Student: An arginine stands out in a loop of this site on the regulatory protein Spx from Alphaproteobacteria, amid many other basic residues. How should a nanobody meet it?
The target sequence is MITVYGLKNCDTCRKAMKWLDEQGLRHQFIDVRKDGVEEADITRWIDAVGWETLLNKRGTTWRGLGDAVKESTNESTAAALMAAHPALIKRPVFEMNGRVVVGFRDEQRRLLEDG
The starting nanobody is QVQLQESGGGLVQAGGSLRLSCAASGSIFRSNDMGWYRQAPGKEREFVAGIDDIGFPVYADSVKGRFTISRDNAKNTVYLQMNSLKPEDTAVYYCAVGEDWGQDDDSYDPEFVKYWGQGTQVTVSS

Tutor: That is the target's R58, numbering each chain sequentially rather than by an antibody scheme. Every structure here is computed, and every gain, loss or tie is an estimate, not a measurement. Replacements are always in the binder, and each design is compared with the incumbent, the best so far.

Student: What does D53I+E99Q+D106S+Y108M do? D53 forms salt bridges with target R105 and R109, E99 with R58. Binder D106 lies against target G59 and T60, and Y108 hydrogen-bonds to D11.

Tutor: Predicted binding is reduced, and no reliable pose emerges. Removing three acids beside a basic surface is a plausible cause.

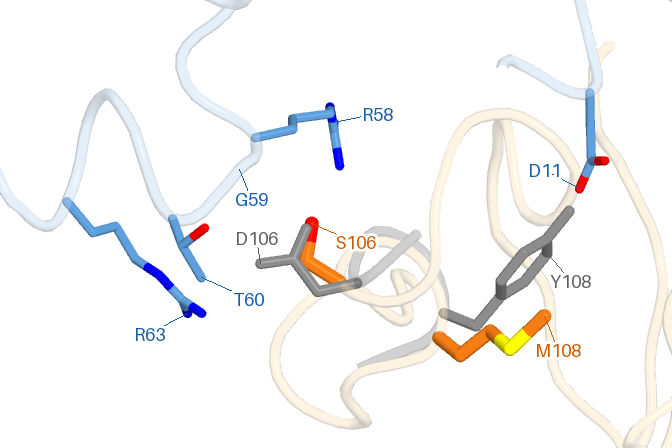
D106S and Y108M overlaid on the earlier pose near target D11, G59 and T60, with old side chains gray, new ones orange and target residues blue. Each close-up shows one of several predicted models, with close polar atoms joined by dashes; some don't hold up in repeat predictions, and the text doesn't count them.

Student: And E99D+G102D+Q103E+D105Y? E99 pairs with target R58, G102 makes backbone hydrogen bonds with D11 and T12, Q103 hydrogen-bonds to R91, and D105 grazes N9.

Tutor: This reduces predicted binding and leaves the placement uncertain. An aspartate at 102 may crowd the backbone pairing and repel target D11.

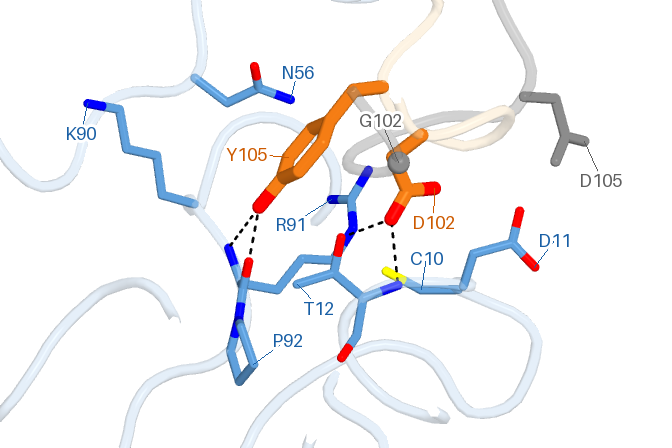
G102D and D105Y near target D11, T12 and R91.

Student: What about D52W+G102Y? D52 has a salt bridge to target K15, and G102 the backbone pairing.

Tutor: Predicted binding falls, with no dependable complex. The lost charge pair or the two bulky rings could be responsible.

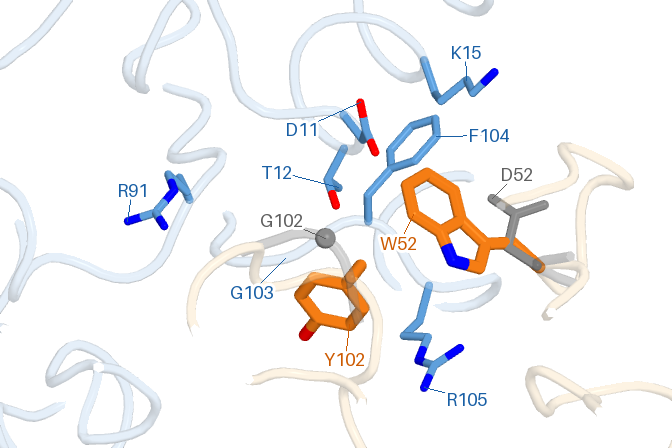
G102Y and D52W near target D11, T12 and K15.

Student: Q103L+D105F changes the glutamine against target R91 and the aspartate brushing N9.

Tutor: The result is reduced predicted binding and an unresolved pose. Leucine's side chain cannot hydrogen-bond to the backbone of target R91, which may matter, though D105F could contribute.

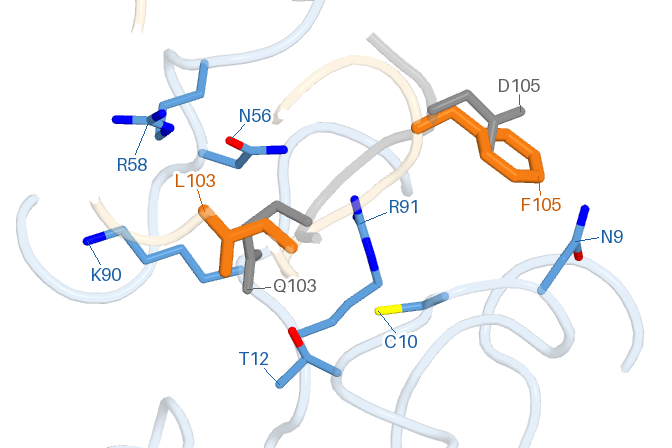
Q103L and D105F near target N9 and R91.

Student: How does D33W+E99Q+Q103E+E111Y fare? D33, E99 and E111 pair with target R105, R58 and R63 respectively, and Q103 holds R91.

Tutor: Predicted binding drops, and the nanobody finds no convincing position. Three salt bridges lose their acid, and glutamate at 103 probably cannot donate glutamine's hydrogen bond.

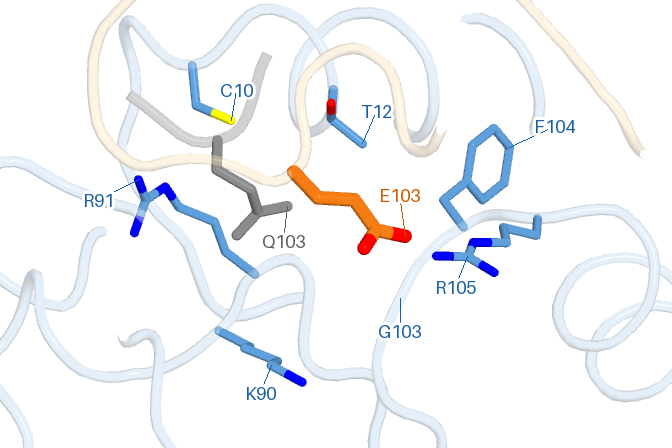
Q103E near target K90 and R91.

Student: And D52S+D100S? D52 pairs with target K15, while D100 only skims R58 and R105.

Tutor: Again predicted binding is reduced, without a trustworthy pose. Serine adds no bulk, so lost charge is a likelier explanation than crowding.

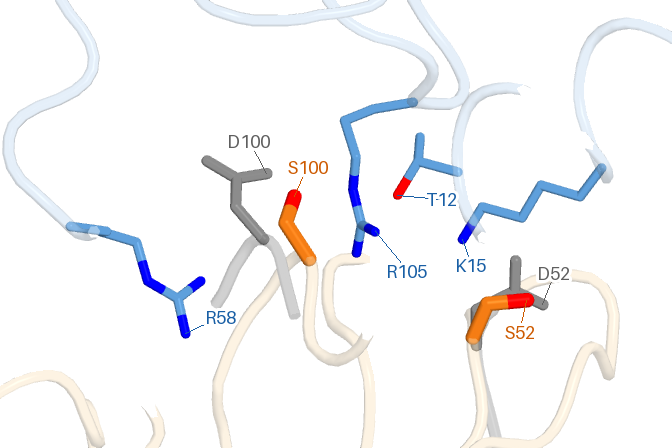
D100S and D52S near target K15, R58 and R105.

Student: Consider G98D+D104G+D106I+Y108E. G98 grazes target R105, and D104 contacts N56 and R91. Binder D106 hydrogen-bonds to target T60, and Y108 to D11.

Tutor: It lowers predicted binding, and the pose is uncertain. Isoleucine may forfeit the bond to target T60, and E108 may repel D11, but the causes cannot be separated.

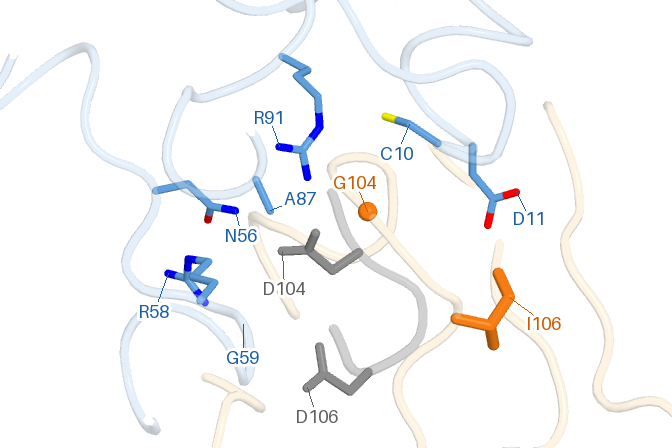
D104G and D106I overlaid on the earlier pose near target N56, G59 and R91.

Student: What happens with G98K+F112R? G98 sits by target R105, and F112 rests against R58.

Tutor: Predicted binding is reduced, with no clear docking. Both replacements put positive charge near target arginines, so repulsion seems likely.

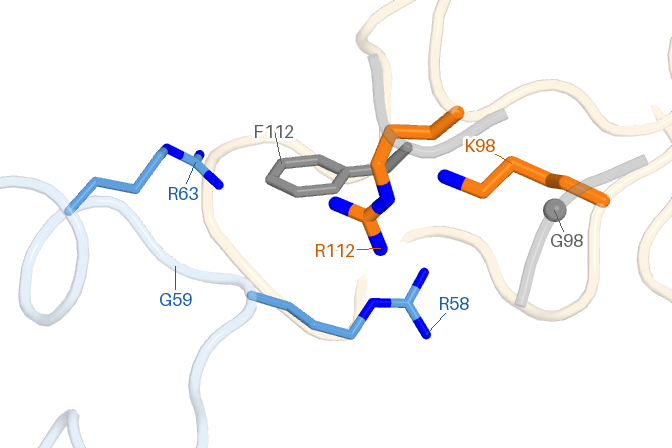
F112R and G98K with target R58, G59 and R63.

Student: And D33T+D52I+D53E+F112L? The three aspartates pair with target R105, K15 and R109, and F112 leans on R58.

Tutor: Predicted binding declines, and no pose is credible. Two acids disappear, and leucine lacks a flat ring to lay against arginine; either change might hurt.

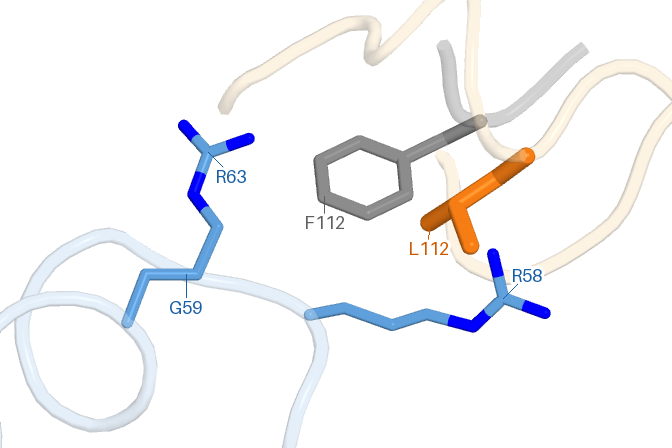
F112L overlaid on the earlier pose near target R58 and G59.

Student: How about F56W+K114D? Binder F56 lies against target K15, and K114 has no lasting contact.

Tutor: Predicted binding is improved, making this the incumbent. W56 covers both K15 and K18 on the target, and D114 forms a salt bridge with R58. Binder D109 now pairs with target R63, and F112 gains a backbone hydrogen bond to R58 as E99 loses one. The broader ring and the charge reversal could both help.

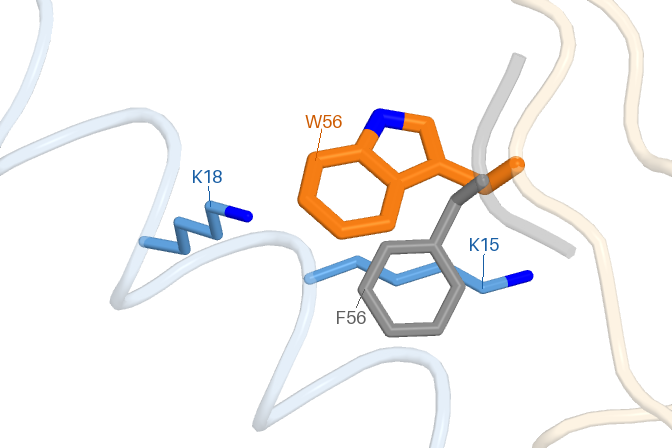
F56W beside target K15 and K18.

Student: On that incumbent, what does V58I+D109L do? Binder V58 now only brushes target D11 and K15, and D109 has its bridge to R63.

Tutor: It improves predicted binding and is carried forward. Binder I58 packs against target D11, while L109 just grazes T60. D100 gains packing and a hydrogen bond with target T12, and E99 a backbone hydrogen bond to R105. A snugger fit may outweigh the lost salt bridge.

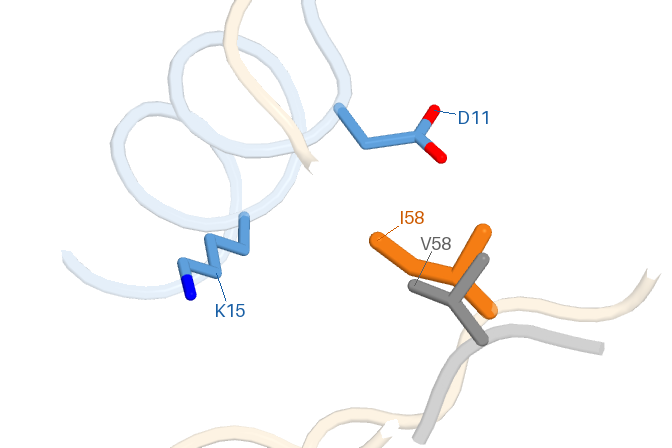
V58I beside target D11 and K15.

Student: And S31K+E111Y? S31 skims target R105, while E111 packs and pairs with R63.

Tutor: Predicted binding is sharply reduced. K31 and Y111 make only glancing contact with those arginines, and the recent gains at D100 and E99 vanish. Target R63 probably needs its remaining acidic partner, although lysine near R105 may also cost something.

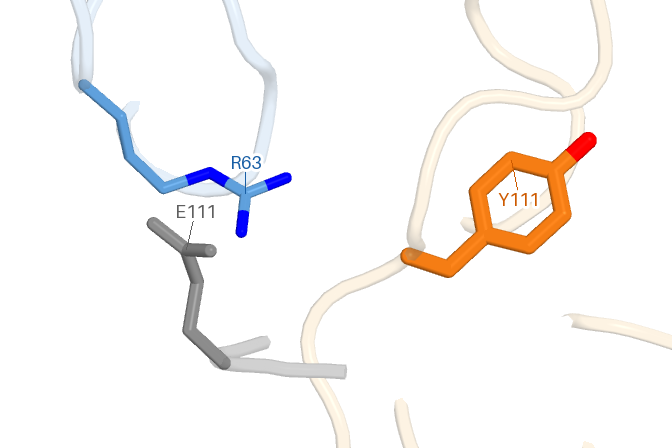
E111Y by target R63, with the old binder overlaid on the new pose.

Student: What of G102L+D104E? G102 pairs with the backbone of target D11 and T12, and D104 forms a salt bridge with R91.

Tutor: There is a large drop in predicted binding, and the pose shifts. L102 merely brushes target T12, and E104 moves to N56, R58 and K90. E99 loses target R58, D100 loses its hydrogen bond to T12, and D53 approaches the target's like-charged D106. Glycine may be what lets the backbones meet.

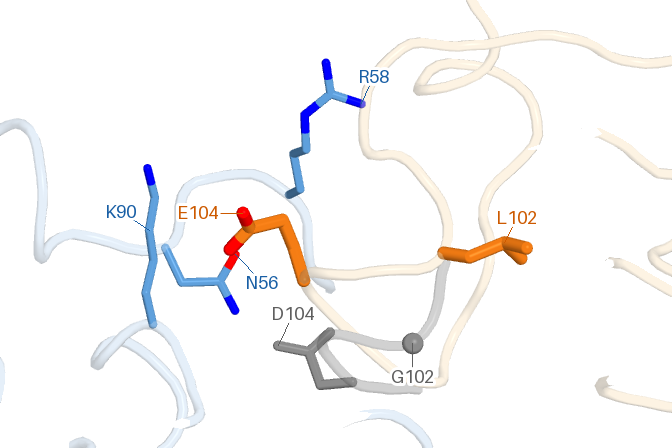
D104E and G102L with target N56, R58 and K90, the old binder overlaid on the new pose.

Student: And M34I+E99D+D104G+D105K? M34 has no steady contact, E99 engages target R58 and R105, D104 pairs with R91, and D105 grazes N9.

Tutor: Predicted binding improves, so this becomes the incumbent. D99 keeps the glutamate's contacts, while I34, G104 and K105 hold none consistently. The contacts do not explain the gain. E99D and D104G each appeared in a losing design, a warning against judging a replacement by its group.

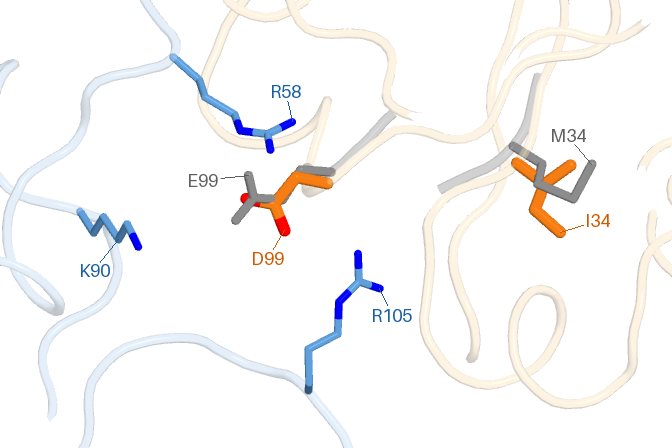
E99D and M34I with target R58, K90 and R105.

Student: What about D52E+D100E? D52 pairs with target K15, and D100 packs against T12 and hydrogen-bonds to it.

Tutor: Predicted binding is greatly reduced, and no reliable pose remains. Charge is preserved, so the extra length probably misplaces one or both carboxylates.

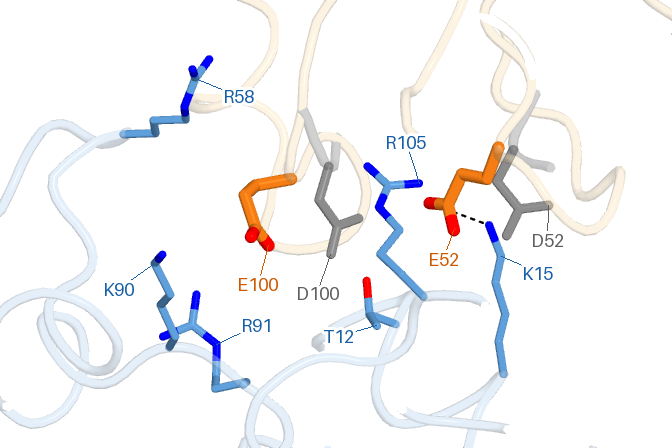
D100E and D52E near target T12 and K15.

Student: Which design is best overall?

Tutor: The one carrying M34I+F56W+V58I+E99D+D104G+D105K+D109L+K114D. Its predicted binding is greatly improved over the start, and its modelled interface is confident.
Its sequence is QVQLQESGGGLVQAGGSLRLSCAASGSIFRSNDIGWYRQAPGKEREFVAGIDDIGWPIYADSVKGRFTISRDNAKNTVYLQMNSLKPEDTAVYYCAVGDDWGQGKDSYLPEFVDYWGQGTQVTVSS

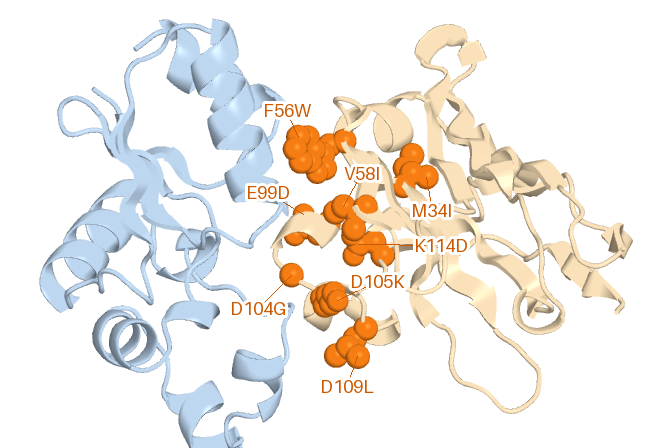
The final complex, with the target pale blue, the binder pale orange and side chains changed from the start as orange spheres.

Student: So what does this target want?

Tutor: The predictions favor well-placed acids facing its basic residues. Binder D99 and D114 pair with target R58, D33 with R105, D53 with R105 and R109, D52 with K15, and E111 with R63. Aromatic rings suit the long basic side chains: binder W56 against target R14, K15 and K18, and F112 against R58. Binder I58 adds packing on target D11.

CDR3 supplies close hydrogen bonding, with G102 meeting the backbone of target D11 and T12, D100 holding T12, Q103 holding R91, and binder D106 holding T60.

Since replacements always come in groups, individual preferences are inferences. The predictions argue against any side chain at binder position 102, replacing D52 or Q103, removing the acid at 111, or placing positive charges against the target's arginines. Yet the acids at binder positions 104, 105 and 109 appear dispensable, so where a charge sits seems to matter more than how many there are.